Designing a minibinder against the YcgL domain-containing protein PMI1171

Our target is PMI1171 from Proteus mirabilis, represented by this sequence: MKMICAIYRSTKRDQTYLYIEKKDDFSRIPEELLQSFGEPQFAMLLDLAQRQRLANADIEKVKQALTDQGFYLQVPPPVESMLNAYLDELKNSEKTE

We start from a minibinder of 93 residues: SEADKAAEELLDRVQAKVDQMPDVEEAAELILEAARKVRKKGKPSKKIILRVFRIILSQRTRFLLAAKSDEKIEAVEKLFRKAFRKAVKILYN

Co-folded model of the target and the binder:
Amino acid sequence: MKMICAIYRSTKRDQTYLYIEKKDDFSRIPEELLQSFGEPQFAMLLDLAQRQRLANADIEKVKQALTDQGFYLQVPPPVESMLNAYLDELKNSEKTE
Amino acid sequence: SEADKAAEELLDRVQAKVDQMPDVEEAAELILEAARKVRKKGKPSKKIILRVFRIILSQRTRFLLAAKSDEKIEAVEKLFRKAFRKAVKILYN
Repeated sequence: MKMICAIYRSTKRDQTYLYIEKKDDFSRIPEELLQSFGEPQFAMLLDLAQRQRLANADIEKVKQALTDQGFYLQVPPPVESMLNAYLDELKNSEKTE
Repeated sequence: SEADKAAEELLDRVQAKVDQMPDVEEAAELILEAARKVRKKGKPSKKIILRVFRIILSQRTRFLLAAKSDEKIEAVEKLFRKAFRKAVKILYN
């Protein structure tokens, strides 16, 4: 079945996105979160039922959060951890090769 | 830190430009060219290395959100995995 959400980009926090159930309806978002998020910039409508995956997000966690609280906050990826993991993979690959 | 300041200024300009680019391949190549310019000036600090990867991952997120099909998602993922790998080679060599 369809599960449409609206996605907004944060003006204050880099690589931070807010998923909500209905475009322009921020009534379920905690006021403190909206203040830290800044003026939301509309990015897109997304049908979560049509997606296998999301960038930097577990789609099932997104669906659950929308159901439970009406929003999902996507934070930036952990850049240093991802880089270190890749460098570790190179060490292991070099070892097996 | 003077080299770090110059690199940050370059990367600020690069980020602003790639944020406006509709072509994922061109955006990735612009980031890699910036990485080469940073590396040409000497071994970059960890702060600068992380900034390059932050820009790469920021663009990956932007293009994945815009992707409308599973085929496009997979193409974007493959492109950015390659860009990530290239950036490591540039910045750590």

Let's walk across the site. The binder's third helix runs from a target helix bearing V79, E80, M82 and L83, past target Q15 and Y17, to a target loop spanning R51 to N56. Its fourth helix runs back from that loop to target Y86 and L87. Every structure here is computed, and every effect on binding comes from a calculation rather than an experiment. Each trial modifies the best design so far, which we call the parent sequence.

1. We begin with L50E/R81K/Y92F. Binder L50 rests against target E80 and Y92 against target L87, while R81 has no regular partner. The result is a poorer predicted binder. It cannot be placed on the target with confidence, so we have no new contacts to interpret.

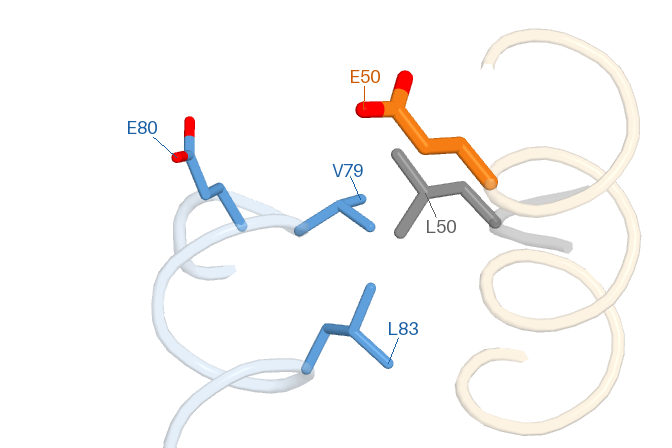
L50E beside target V79, E80 and L83, with the old side chain in gray, the new one in orange and target residues in blue. The close-ups each come from a single predicted structure, whose polar contacts are dashed; the text goes by what most predictions agree on, which may be fewer bonds.

2. Next comes L50M/S58H/E77W. The old residues lie against target E80, against target Q15 and just within reach of target R53, respectively. The calculation disfavors this set, again without a reliable docking arrangement. Both trials so far replace L50, which casts suspicion on that change without isolating it.

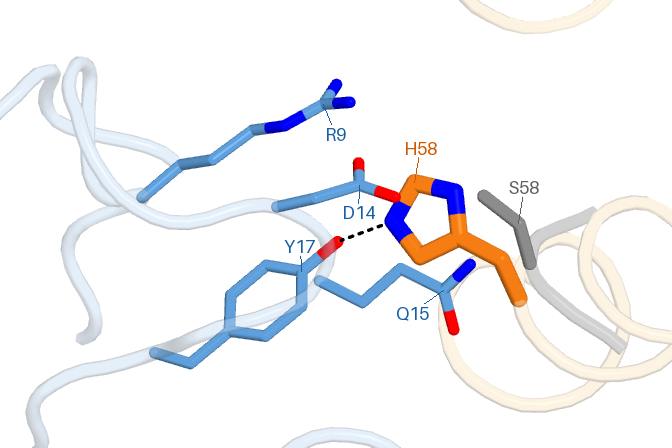
S58H with target R9, D14, Q15 and Y17.

3. Now consider D19E/K46R/S58R. D19 grazes target R9, K46 forms a salt bridge with target E80, and S58 meets target Q15. Predicted binding is about the same, and we keep the parent sequence. R46 retains the bridge and hydrogen-bonds to target N84, while R58 pairs with target D14. Notice that extra polar contacts need not bring a net gain, perhaps because these groups must shed water to make them.

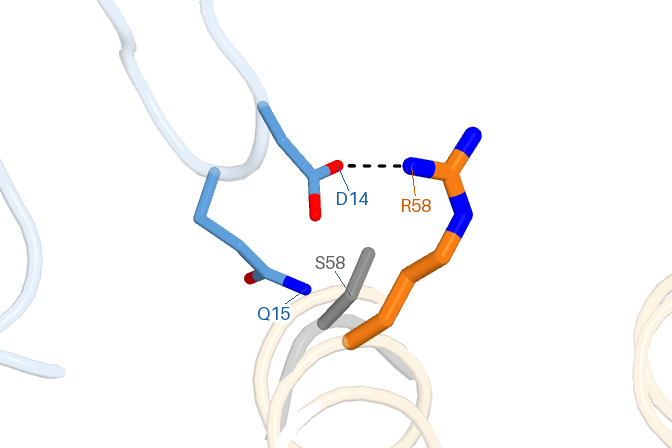
S58R near target D14 and Q15.

4. With F53M/L57T/V88A we turn to hydrophobic positions. F53 contacts target L83, L57 covers target P77, V79 and M82, and V88 touches target Y86. The predicted effect is positive, and all three substitutions are carried forward. M53 spans target V79 and L83, T57 hydrogen-bonds to target Q15 while still touching P77 and V79, and A88 stays on target Y86. Binder F84 trades target Y86 for V79 and M82. Slimmer side chains may let the helices settle together, with threonine suiting a border between polar and nonpolar surface.

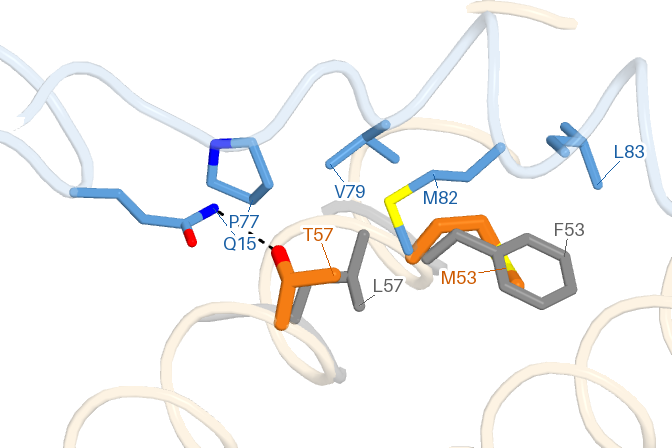
L57T and F53M facing target Q15, P77, V79, M82 and L83.

5. D70Q, on its own, removes the charge from a residue lying against target Q52. The calculation is essentially indifferent, so the parent sequence stands. Q70 only brushes target Q52 and R53, and binder E74 loses its salt bridge to R53. Apparently those contacts are dispensable in this setting.

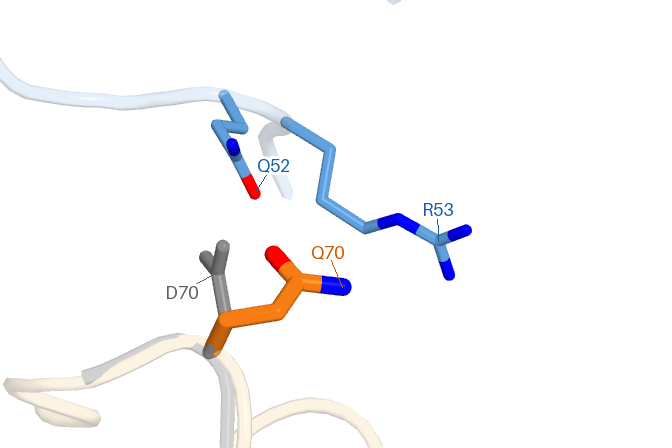
D70Q next to target Q52 and R53.

6. Take K46W/T61Q/D70Y/K89F. K46 pairs with target E80, and T61 touches target Y17 and hydrogen-bonds to target N56. D70 meets target Q52, and K89 skims target Y86. This combination is disfavored by the calculation. W46 spreads over target E80, L83 and L87, with a hydrogen bond replacing the salt bridge. Q61 reaches target P77 but loses its hydrogen bond, and Y70 disengages. The added bulk may not repay the lost polar pairings.

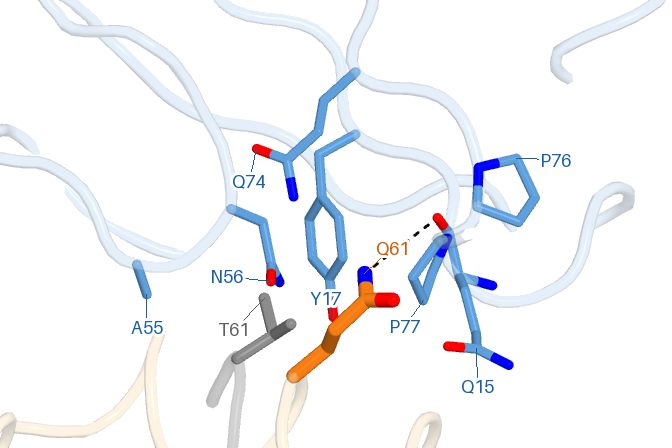
T61Q among target residues including Y17, N56 and P77.

7. In Q15E/I49V/T57L/D70Q, the binder's own Q15 has no lasting contact, I49 grazes target L83, and D70 meets target Q52. T57 hydrogen-bonds to target Q15 and touches target P77 and V79. We get a poorer predicted binder. L57 regains target M82 but cannot make the hydrogen bond, and binder M53 loses target V79 and L83. Since D70Q alone is neutral, the return to leucine is a plausible cause.

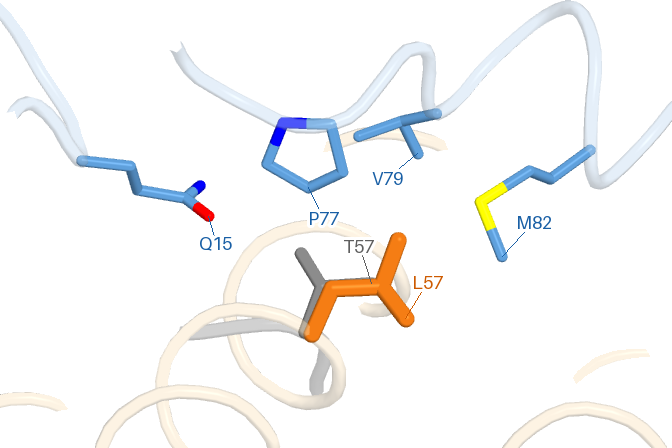
T57L with target Q15, P77, V79 and M82.

8. I73M/V76I/R85K lies wholly in the fourth helix. I73 contacts target R51 and R53, V76 has no steady partner, and R85 leans on target Y86 while bridging to target E89. The calculation favors this trio, which becomes the parent sequence. M73 now lies against target R53 and L54, I76 remains unengaged, and K85 keeps only target Y86. Flexible methionine may fit the target loop better than branched isoleucine, though it is not tested alone.

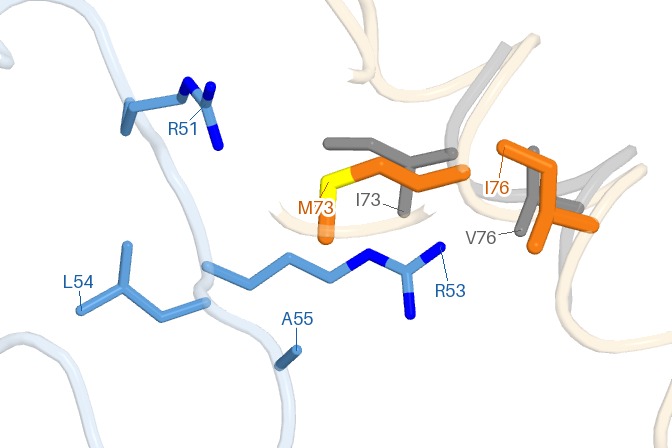
I73M and V76I by target R51, R53, L54 and A55.

9. What about L50F/M73Q/E77Q/K85R? L50 touches target E80 and L83, M73 touches target R53 and L54, E77 bridges to target R53, and K85 rests on target Y86. The predicted effect is strongly negative. F50 keeps the same neighbors and R85 recovers target E89, but Q73 scarcely reaches the loop and Q77 lets go. Binder K46 also loses its salt bridge. A looser hold around target R53 probably contributes.

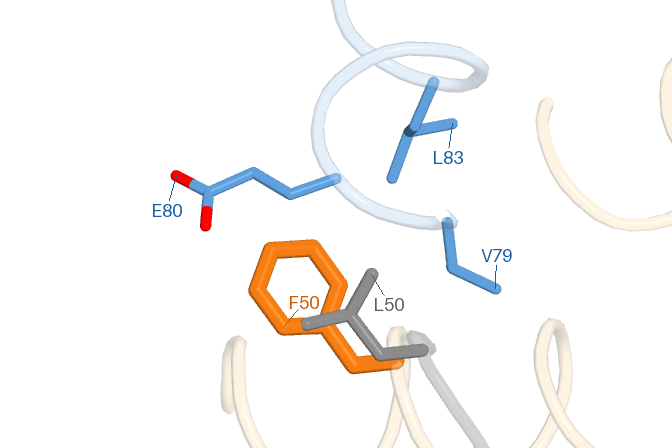
L50F alongside target V79, E80 and L83.

10. We move to L65I/E74D/K85N. L65 contacts target Y17 and makes a backbone hydrogen bond to target R51, E74 brushes target R53, and K85 meets target Y86. Predicted binding hardly changes, and the set is not kept. I65 touches target Y17 and M44 without the backbone bond, D74 bridges to target R53, and N85 stays on target Y86. Gains and losses may simply cancel.

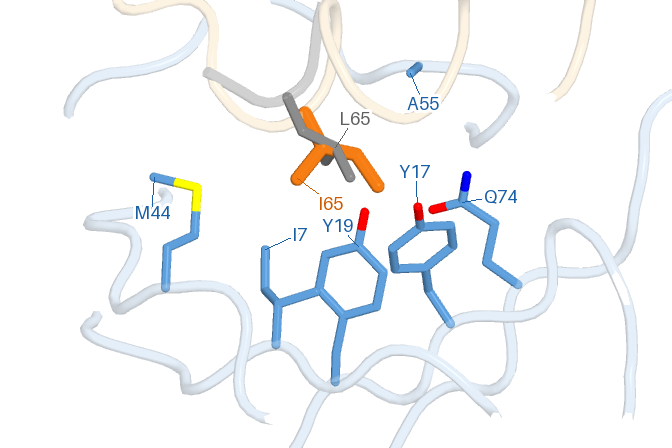
L65I amid target residues including I7, Y17, Y19 and M44.

11. L64A trims a leucine that sits against target A55. This is a better predicted binder, and we adopt it. A64 has only glancing contact with target R51 and A55, and binder R60 and T61 both lose hydrogen bonds to target N56. The contacts do not explain the gain, although relief of crowding beside the loop is conceivable.

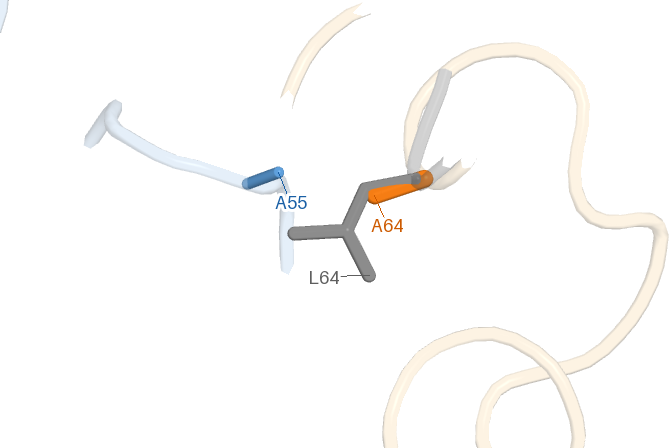
L64A opposite target A55.

12. Next is T61S/R62I/D70L. T61 lies against target Y17, which R62 just reaches, and D70 meets target Q52. The calculation strongly disfavors the set. S61 hydrogen-bonds to target N56 but leaves Y17, I62 remains peripheral, and L70 contacts target Q52 and R53. Losing threonine's methyl group beside the aromatic ring may be costly, as may putting hydrophobic residues in polar surroundings.

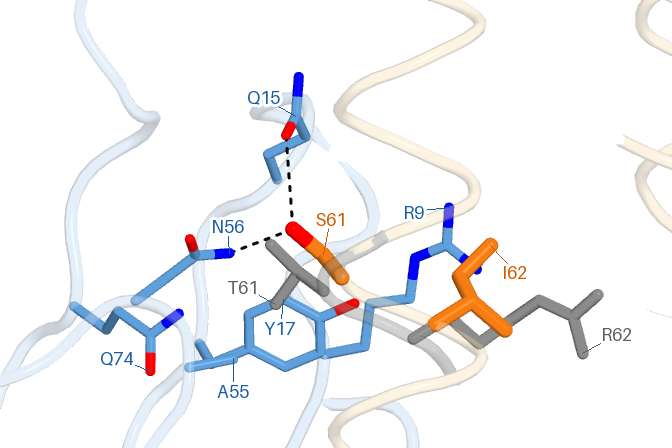
T61S and R62I with target residues including R9, Y17 and N56.

13. Consider S58F/A64E/E77D/K85R. S58 now hydrogen-bonds to target R9 and has a backbone hydrogen bond with target Q15. A64 skims target R51 and A55, E77 pairs with target R53, and K85 touches target Y86. The result is a much poorer predicted binder. F58 lies against target R9 without bonding to it, E64 engages target R51 and A55, D77 keeps the bridge, and R85 loses contact. Renewed bulk at position 64 could matter, as could the large ring in a polar patch.

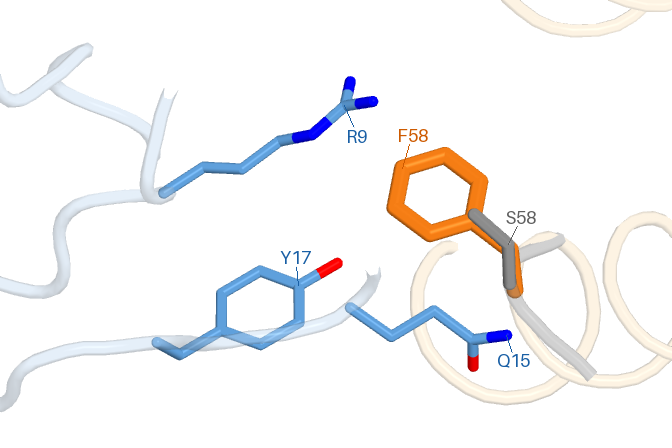
S58F near target R9, Q15 and Y17.

14. R54L changes a single residue, one that touches target V79 and makes a backbone hydrogen bond to target Q15. Its predicted effect is large and negative. Leucine preserves both interactions, so the contacts offer no explanation. One possibility is that arginine's positive charge complements nearby acidic residues such as target D14.

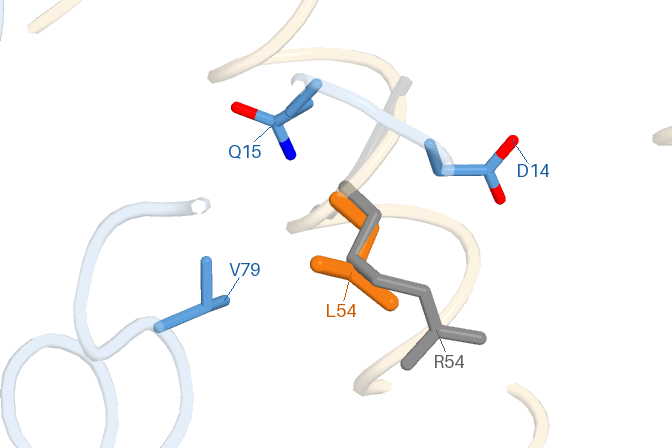
R54L beside target D14, Q15 and V79.

15. In S58H/D70N/M73P, the old residues engage target R9 and Q15, target Q52, and target R53 and L54, respectively. This design is heavily disfavored by the calculation. H58 loses target R9, N70 disengages, P73 loses target L54, and binder E77 no longer bridges to target R53. Proline lacks the backbone hydrogen a helix normally uses, so distortion of the fourth helix is a reasonable guess.

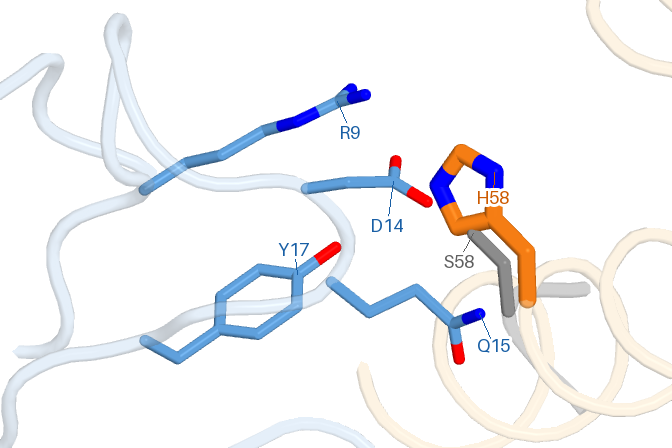
S58H among target R9, D14, Q15 and Y17.

16. Now K46M/R54Q/D70P/E77D. K46 and E77 bridge to target E80 and R53, respectively, R54 contacts target Q15 and V79, and D70 meets target Q52. Here we have a far poorer predicted binder. D77 keeps its bridge, but M46 cannot, and P70 only grazes its partner. Q54 hydrogen-bonds to target D14 while leaving V79. As with R54L, position 54 loses its charge, though the lost bridge and the proline may share the blame.

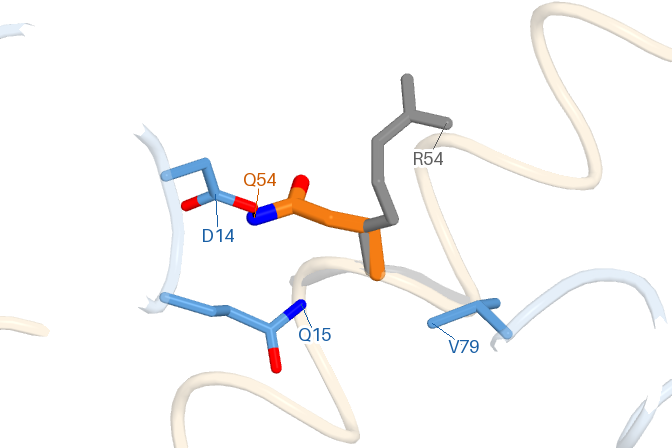
R54Q with target D14, Q15 and V79.

17. We turn to E9K/S58R/R60N/K89R. E9 has no regular partner, S58 engages target R9 and Q15, R60 brushes target P77 and M82, and K89 touches target L90. The calculation favors this set, and we keep it. R58 bridges to target D14 while retaining Q15, R89 lies against target Y86 and hydrogen-bonds to it, and K9 and N60 make no lasting contact. The arginines may help, but S58R also appears in the neutral third trial, so credit belongs to the group.

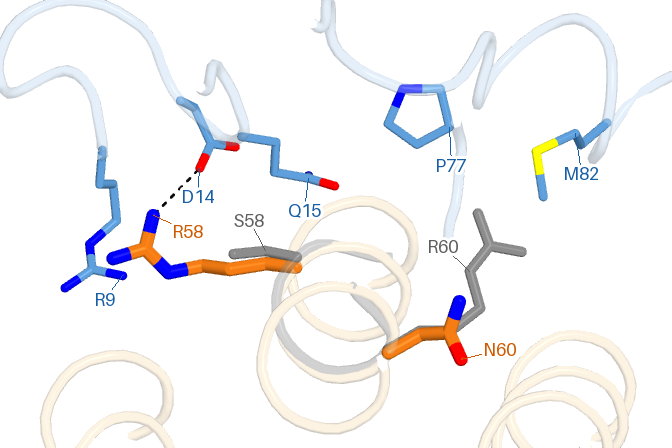
S58R and R60N with target R9, D14, Q15, P77 and M82.

That gives us the best design overall, a far better predicted binder than the start, with a confidently modelled interface. It carries E9K/F53M/L57T/S58R/R60N/L64A/I73M/V76I/R85K/V88A/K89R.

Here is its sequence: SEADKAAEKLLDRVQAKVDQMPDVEEAAELILEAARKVRKKGKPSKKIILRVMRIITRQNTRFALAAKSDEKMEAIEKLFRKAFKKAARILYN

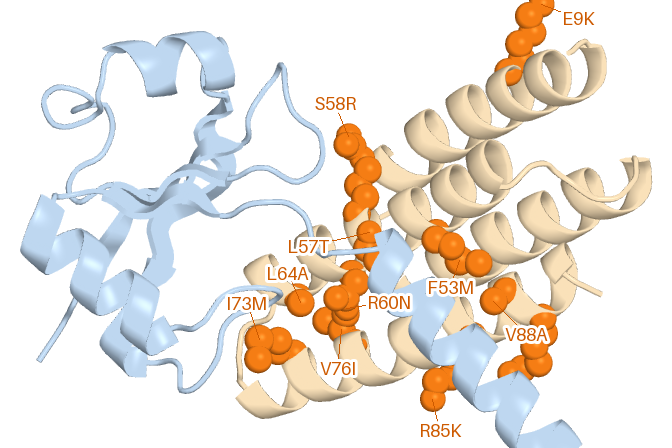
The whole final complex, with the target in pale blue, the binder in pale orange and side chains that differ from the start as orange spheres.

So what does this target want? Along its helix, the predictions favor nonpolar surface of mixed sizes: binder M53 and F84 over target V79 and L83, A88 against target Y86, and Y92 against target L83 and L87. Binder K46 and L50 meet target E80, and K85 and R89 also lean on target Y86.

Around target D14, Q15 and Y17, they favor arginine at binder position 54, small polar threonines at 57 and 61, and an aliphatic residue at 65, with arginine also fitting at 58. At the target loop, they favor alanine at binder position 64, methionine at 73 reaching target L54, and acidic residues at 74 and 77 facing target R53.

The clearest computed preferences, each from a lone substitution, are arginine over leucine at 54 and alanine over leucine at 64. More tentatively, because the substitutions come in groups, the predictions argue against replacing L50, removing the charge at 46 or 77, placing rings at 58, or putting proline into the fourth helix.